# Side-chain swaps in an antibody Fv modelled against a BsuPI domain protein

The target was an intracellular proteinase inhibitor BsuPI domain-containing protein from Paenibacillus; the sequence used may be a single domain of it.

Target sequence: MPKYTHANSANEGTFTPFLITDKEVVLTSVIAMHVSPGNRIILQMEVGWEKPMNWDMGEIEIVLRKDAPDGPVVYWTLESCFVSAHTIVEQVEIGENPVHVYYLSVLSSEHRAIIVGPYLLKCTVME

Starting Fv sequences: VH: QVQLVQSGSELKKPGASVKVSCKASGYTFTSHDMNWVRQAPGQGLEWMGWIDTETGEPTYAQGFTGRFVFSLDTSVSTAYLQISSLKAEDTAVYYCARSRDGPAKELGKFLGLDVWGQGTTVTVSS VL: DIQMTQSPSTLSASVGDRVTITCRASQSIDSWLAWYQQKPGKAPKLLIYKASYLQSGVPSRFSGSGSGTEFTLTISSLQPDDFATYYCQQNYSSILTFGQGTKLEIK

The two are predicted to dock like this:
């Protein structure tokens, strides 16, 4: 059973869509609290994005960082789309300290992604 | 324009040394590691190793841990390959190639060699 | 080191043909494989990264597939510009290795 849950999100239409570049951009963060050593921390990530009109295929890198916006990378994936995508991915971390912060960030080295939303980061601490 | 421009062809005698340069432009030099690749005449590509452009720490492939030295001058965005005690079998084209790095590097992964120099032919003959 | 073995070593085909080149790894490399094209007298050019993702500027007739130990590069309709030698390369480990190459000759 979950001990603790925290989520942050932005819905489509609540922000101006923006092109991402080779410079990593933090979308949001969550705080995992009430963590005992060895607890599983389930991190769910969602990113709504689309390809720019000048490309045949969109490309995005999705990154999860621990404890700081420039902290250690604990999850990375590369995704593509022909028009748009709602990418949903998950990582499991093992708790070490009573509190952990996680940052969801994105980049696209050739500028092949526009963030349109929704996006979400959710942590669930499990006993 | 992202590009790598290498120094010109070299003709050397056995026992000499050579230093090949690879000048980067159009991007932040220290944000991408630099690789060296050898291609002997009529042969395939052979990865020699890479150098971390932030720290200057090289990694050499097996077989390239002796006479081959990677170095940098970050003030001029240039990587170097030095080969000492040249032998006839060192005759080859030598390429520099940029790693497509990013956050994946922290997990020990990268996406390939996305930009290549034009190659430098080193010929070693008596 | 992870050994990469390509087949065939040489392939002859006509314009318009579908061409498939195979690359096998000596151990699982998941999807950490790149494909390169090299024309005579020129530097190699990255075509495909992470087994199946197309580098920018590469024609859509090129595609890659596979995971684990077996990978393929496919050209769906061969063009005259595709005469070249093709190399696979694993980047699963910190010691990179290339396949021996496949020379594609246009009839």
């Amino acid at each position: 059973m979950p001990k603790y849950t925290h989520a942050n999100s932005a819905n489509e239409g609540t922000f101006t869509p923006f092109l991402i570049t080779d410079k990593e951009v933090v979308l949001t963060s969550v705080i995992a609290m009430h963590v005992s050593p060895g607890n599983r921390i389930i991190l769910q990530m969602e990113v709504g994005w689309e390809k720019p009109m000048n490309w045949d295929m969109g490309e995005i890198e999705i990154v999860l960082r621990k404890d700081a916006p420039d902290g250690p990378v604990v999850y990375w994936t590369l995704e593509s789309c022909f028009v748009s995508a709602h990418t949903i991915v998950e990582q499991v971390e093992i708790g070490e300290n009573p509190v952990h912060v996680y940052y969801l960030s994105v980049l696209s080295s050739e500028h092949r992604a526009i963030i349109v939303g929704p996006y979400l980061l959710k942590c669930t601490v499990m006993e | 324009q992202v590009q790598l421009v290498q120094s010109g062809s070299e003709l050397k005698k056995p026992g000499a040394s050579v230093k090949v340069s690879c000048k980067a432009s159009g991007y932040t030099f220290t944000s991408h590691d630099m690789n060296w690749v050898r291609q002997a005449p009529g042969q395939g590509l052979e990865w020699m190793g890479w150098i971390d452009t932030e720290t200057g720490e090289p990694t050499y492939a097996q077989g390239f841990t002796g006479r081959f030295v990677f170095s940098l001058d970050t003030s001029v965005s240039t990587a170097y390959l030095q080969i000492s005690s040249l032998k006839a079998e060192d005759t080859a084209v030598y390429y520099c190639a940029r790693s497509r790095d990013g956050p994946a590097k922290e997990l020990g992964k990268f996406l390939g060699l996305d930009v290549w120099g034009q190659g430098t032919t080193v010929t070693v003959s008596s | 080191d992870i050994q990469m073995t390509q087949s065939p070593s040489t392939l002859s085909a006509s314009v318009g043909d579908r061409v498939t080149i195979t690359c096998r790894a000596s151990q699982s490399i998941d999807s950490w494989l790149a494909w390169y094209q090299q024309k005579p007298g020129k530097a190699p050019k990255l075509l495909i990264y992470k087994a199946s993702y197309l580098q920018s500027g590469v024609p859509s007739r090129f595609s890659g597939s596979g995971s684990g130990t077996e990978f393929t590069l496919t050209i769906s309709s061969l063009q005259p510009d595709d005469f070249a030698t093709y190399y696979c390369q694993q980047n699963y480990s910190s010691i990179l290795t290339f396949g021996q190459g496949t020379k594609l000759e246009i009839k």

The site lay across strands bearing E59, E61, V63, R65, W76, L78, E79, S80 and L107, and loops bearing E24, W55, M57, V73, E110 and R112. It thus mixed hydrophobic side chains with charged, mostly acidic ones.

Binder residues are marked HC (heavy chain) or LC (light chain) and numbered sequentially along each chain; unmarked residues belong to the target. Each mutant was built on, and compared with, the incumbent, the best design up to that point. All structures and binding outcomes were predicted by computer, and none was measured.

## 1. HC R100→K and LC Y53→F

Predicted affinity was higher with this pair, and the mutant became the incumbent. In CDR-H3, arginine had formed a salt bridge with E59 and a hydrogen bond to S109, whereas lysine paired with E110. In CDR-L2, phenylalanine gave up the tyrosine's hydrogen bond to the L78 backbone, kept its packing on L78, E79 and S80, and added E59. LC Y49 gained a hydrogen bond to R112. This comparison alone could not apportion the benefit.

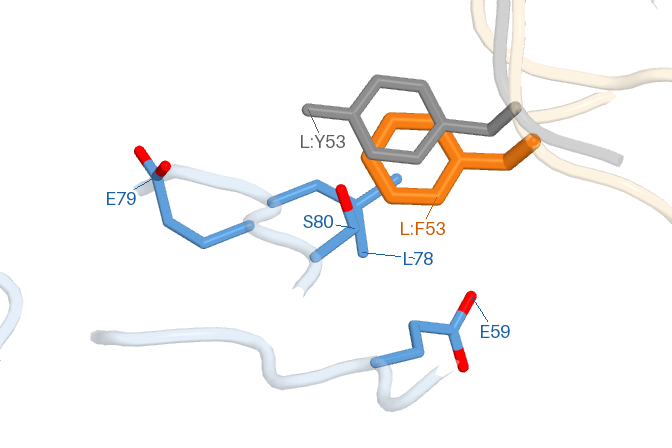
LC Y53→F beside E59, L78, E79 and S80, with the old side chain in gray, the new one in orange and target residues in blue. In every panel, a dashed line is a polar contact in that particular model; a bond that most other predictions lack is treated as absent in the text.

## 2. HC G102→T

This CDR-H3 swap was expected to help and was carried forward. Glycine had made no steady contact, while threonine hydrogen-bonded to both E61 and W76. A small hydroxyl-bearing side chain apparently suited the space between a carboxylate and an indole. Elsewhere, LC K50 gained packing on W76, and LC Y49 lost its bond to R112.

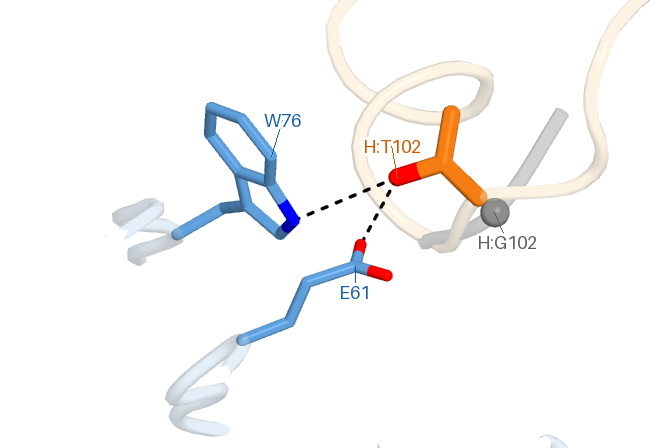
HC G102→T with target E61 and W76.

## 3. LC F53→Y

Restoring tyrosine was predicted to be harmless but no improvement, so phenylalanine stayed. The ring kept the same neighbours, reached M57 and regained the hydrogen bond to the L78 backbone. The hydroxyl therefore seemed dispensable, which pointed to HC R100→K as the likelier source of the first mutant's gain.

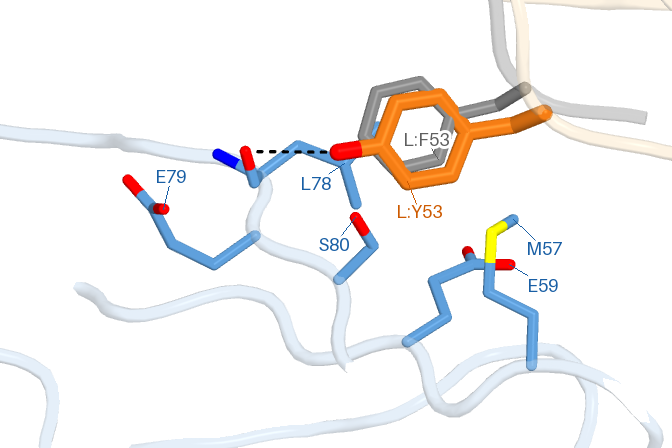
LC F53→Y among M57, E59, L78, E79 and S80.

## 4. HC A104→P

By the model, this mutant was far less likely to bind. Alanine had rested on W76. Proline touched both V73 and W76, and HC P103 and HC L107 also met W76, but HC T102 lost both hydrogen bonds and HC P103 left V63. A second consecutive proline may have forced CDR-H3 into a poorer shape that the extra packing could not offset.

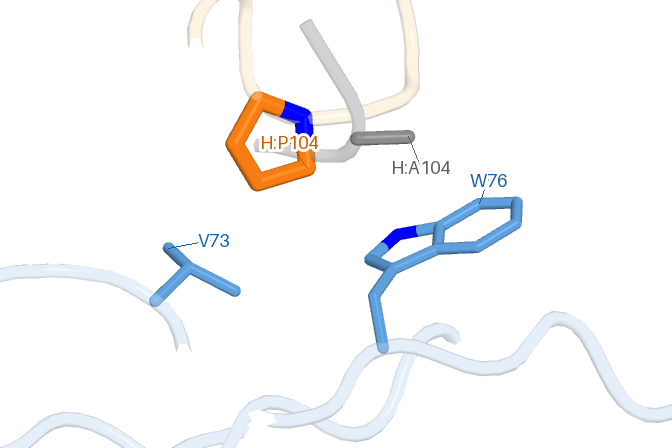
HC A104→P next to V73 and W76.

## 5. HC K100→S

Serine was predicted to be very harmful. The salt bridge with E110 disappeared, with no steady contact in its place. LC K50 also came off W76, although LC F53 picked up M57. This acidic edge of the site probably favored a long, positively charged side chain.

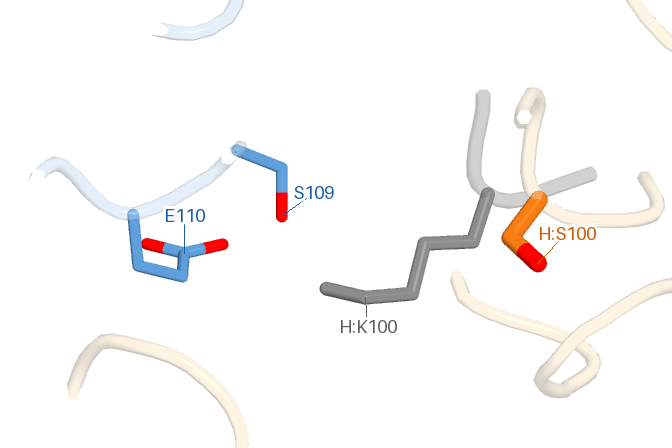
HC K100→S near S109 and E110.

## 6. HC A104→S and LC Y49→F

Predicted affinity was much lower, and the model could not place this mutant reliably, leaving its contacts unknown. In the incumbent, HC A104 lay against W76, while the framework residue LC Y49 hydrogen-bonded to E59 and packed on E59 and L78. Either added polarity beside the indole or loss of the tyrosine hydroxyl could have been responsible.

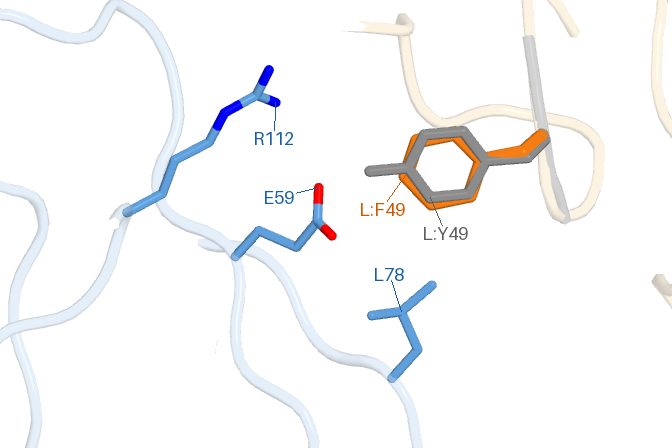
LC Y49→F with E59, L78 and R112, the mutant overlaid on the earlier design's pose.

## 7. LC F53→W

The larger ring was expected to hurt, and the incumbent stood. Tryptophan contacted E59, L78, E79 and S80 just as phenylalanine had, so the contacts did not explain the decline. The extra bulk may simply have fitted less comfortably.

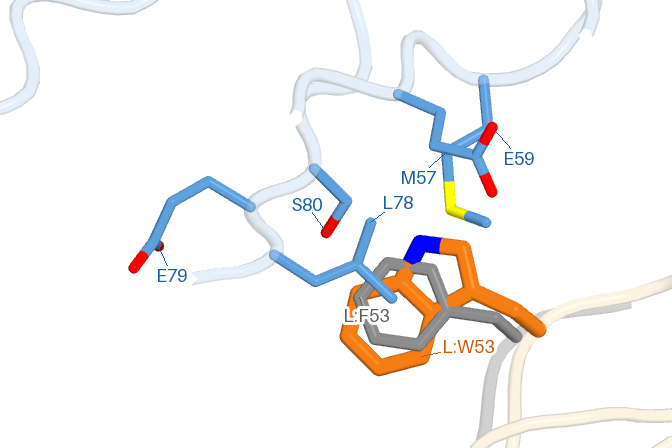
LC F53→W against M57, E59, L78, E79 and S80.

## 8. HC L107→I

This CDR-H3 mutant was less likely to bind, by the model. Leucine had packed on V73, whereas isoleucine only grazed V73 and W76. Since the two are isomers, shape was the likely cause: branching closer to the backbone may have kept the side chain from settling on the valine.

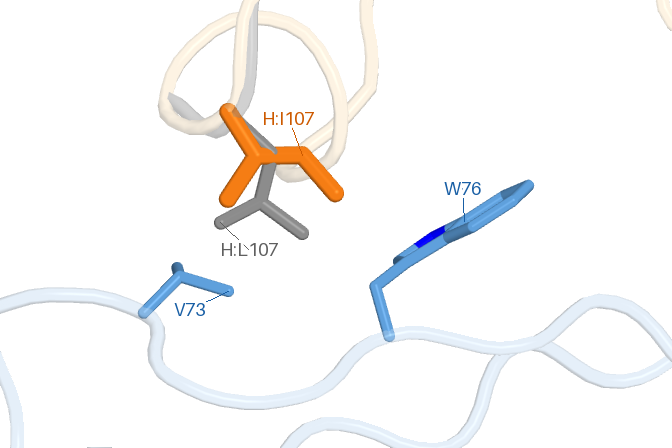
HC L107→I beside V73 and W76.

## 9. HC K100→N and LC Q55→N

Together, these swaps lowered predicted affinity. Like serine, asparagine at HC 100 lost the E110 salt bridge and found no steady partner, and LC K50 again left W76. LC Q55 had only brushed E110 and R112, and its shorter replacement brushed R112 alone. Loss of the charge was a plausible cause, though it was not isolated here.

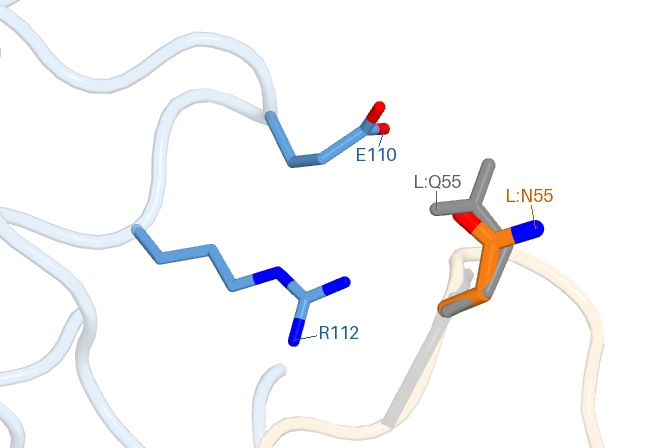
LC Q55→N near E110 and R112.

## 10. HC P103→I, HC L111→I and LC N91→L

The three swaps were predicted to be helpful as a set, and all passed into a new incumbent. Proline at HC 103 had packed on V63 and target L107. Isoleucine kept both, added V73 and W76, and made a backbone hydrogen bond to E61, plausibly through the amide hydrogen that proline lacks. HC 111 stayed on W76, and LC 91, in CDR-L3, had no steady contact before or after.

HC T102 now packed on E61 and W76 instead of hydrogen-bonding to them, HC E106 lost its bond to the V73 backbone, and LC F53 reached M57. Fuller coverage of the hydrophobic patch could explain the gain, but no swap could be credited individually.

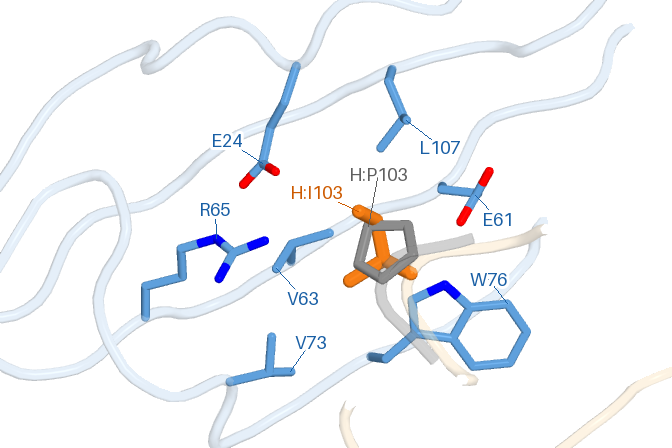
HC P103→I amid target E61, V63, V73, W76 and L107.

## 11. HC T102→I

Predicted affinity fell sharply. Threonine had fitted against E61 and W76, but isoleucine left both and made only glancing contact with D22. The backbone bond from HC I103 to E61 and the packing of LC K50 on W76 were lost too. New links from HC K100 to E110 and from the LC L54 backbone to R112 did not compensate. The position appeared too tight or too polar for isoleucine.

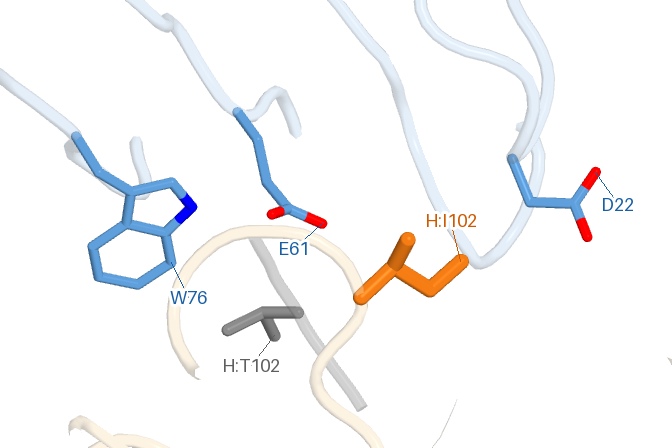
HC T102→I with D22, E61 and W76.

## 12. HC I103→N, HC E106→Y and LC F53→I

This combination was expected to hurt badly. Asparagine at HC 103 retained the backbone bond to E61 and contact with V63 and W76, but lost V73 and target L107. Tyrosine at HC 106 still lay on V73 but forfeited the glutamate's salt bridge with R65. Isoleucine at LC 53 no longer reached E79, and LC K50 left W76. Reduced packing and the missing charge pair may both have contributed.

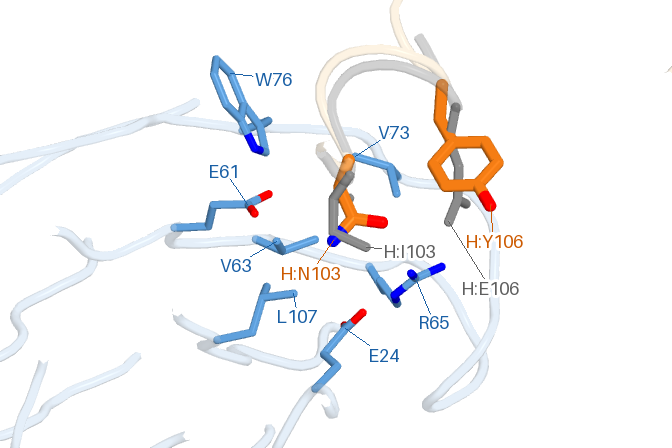
HC I103→N and HC E106→Y around target E61, V63, R65, V73, W76 and L107.

## 13. LC F53→K

Lysine was predicted to be harmful despite the nearby glutamates. Where phenylalanine had covered M57, E59, L78, E79 and S80, it merely skimmed the last three. HC K100 gained a salt bridge with E59, but LC Y49 lost its packing there and LC K50 left L78. This surface seemed to reward a flat ring more than a complementary charge.

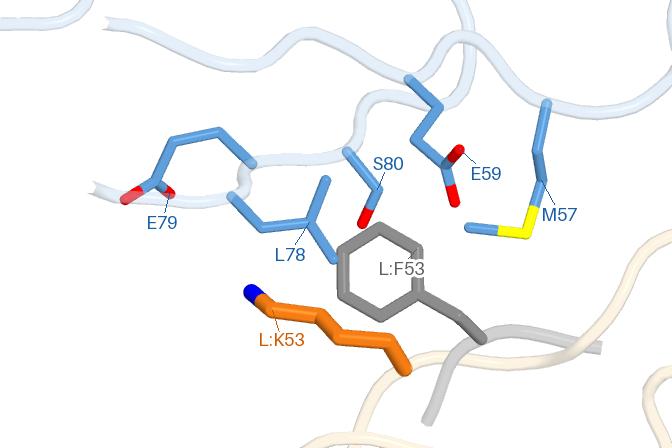
LC F53→K beside M57, E59, L78, E79 and S80.

## 14. HC A104→V, LC Y49→H and LC F53→V

The model rated this mutant far less likely to bind and found no trustworthy arrangement for the complex. The swaps enlarged the alanine against W76, replaced the tyrosine bonded to E59, and removed the ring spanning M57, L78 and their neighbours. Without reliable new contacts, the cause remained unresolved.

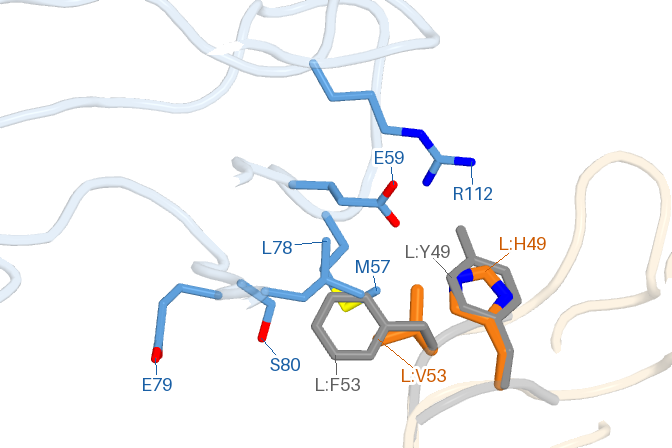
LC F53→V and LC Y49→H near M57, E59, L78, E79, S80 and R112, the mutant overlaid on the earlier design's pose.

## 15. HC T102→G and LC F53→Y

These two reversions gave a much lower predicted affinity. Glycine lost the threonine's packing on W76 and scarcely met E61. Tyrosine hydrogen-bonded to E79 and the L78 backbone, but its packing shrank to those two residues. Salt bridges formed from HC R98 to E110 and from HC K100 to E59, while LC Y49 and LC K50 lost packing on E59 and L78, respectively. Since tyrosine had been neutral earlier and threonine helpful, losing HC T102 was the likelier cause.

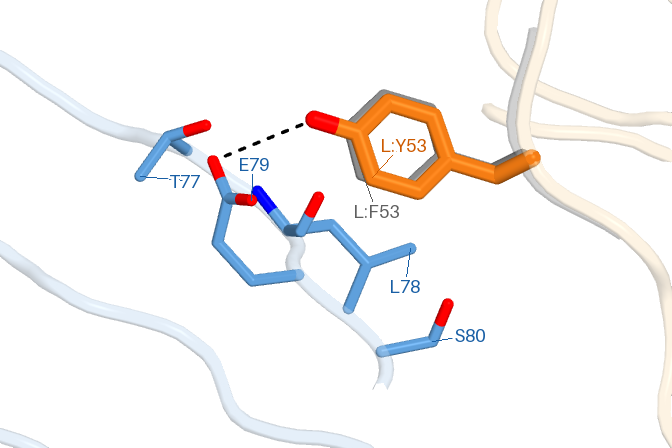
LC F53→Y with T77, L78, E79 and S80, the old binder overlaid on the new pose.

## The resulting design and the target's preferences

Mutant 10 was the best overall, with a confidently modelled interface and a predicted affinity far above that of the start. It carried HC R100→K, HC G102→T, HC P103→I, HC L111→I, LC Y53→F and LC N91→L.

Final Fv sequences: VH: QVQLVQSGSELKKPGASVKVSCKASGYTFTSHDMNWVRQAPGQGLEWMGWIDTETGEPTYAQGFTGRFVFSLDTSVSTAYLQISSLKAEDTAVYYCARSKDTIAKELGKFIGLDVWGQGTTVTVSS VL: DIQMTQSPSTLSASVGDRVTITCRASQSIDSWLAWYQQKPGKAPKLLIYKASFLQSGVPSRFSGSGSGTEFTLTISSLQPDDFATYYCQQLYSSILTFGQGTKLEIK

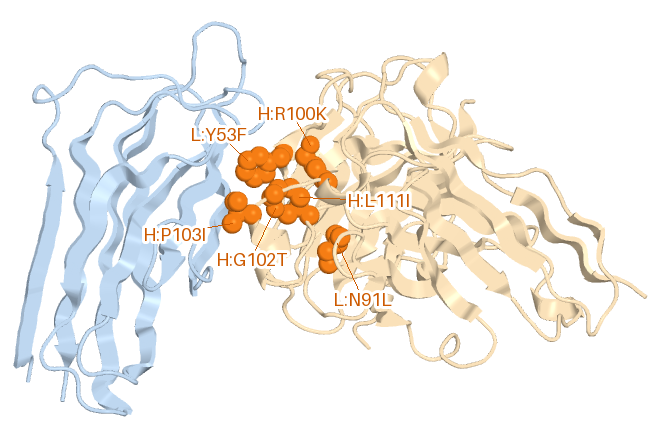
The whole final complex, with the target in pale blue, the binder in pale orange and side chains that differ from the start as orange spheres.

The predictions favored a CDR-H3 fitted closely around W76, V73 and V63. That meant a small, polar threonine at HC 102 beside E61, alanine at HC 104 and leucine at HC 107. Hydrophobic isoleucines at HC 103 and HC 111, and HC E106 opposite R65, also belonged to the best design, though none was tested alone. Lysine was preferred at HC 100, near the glutamates, although its salt bridge did not persist in the final model.

On the light chain, the favored design kept LC Y49 bonded to E59, LC W32 and LC K50 against W76, and LC S56 bonded to E110, with a six-membered aromatic ring at LC 53 over L78.

The predictions argued against short neutral residues at HC 100, glycine or isoleucine at HC 102, proline at HC 104, isoleucine at HC 107, and tryptophan or lysine at LC 53. Both mutants that changed HC A104 and LC Y49 together could not be placed reliably. Added hydrogen bonds or salt bridges did not rescue mutants that lost close packing on the target.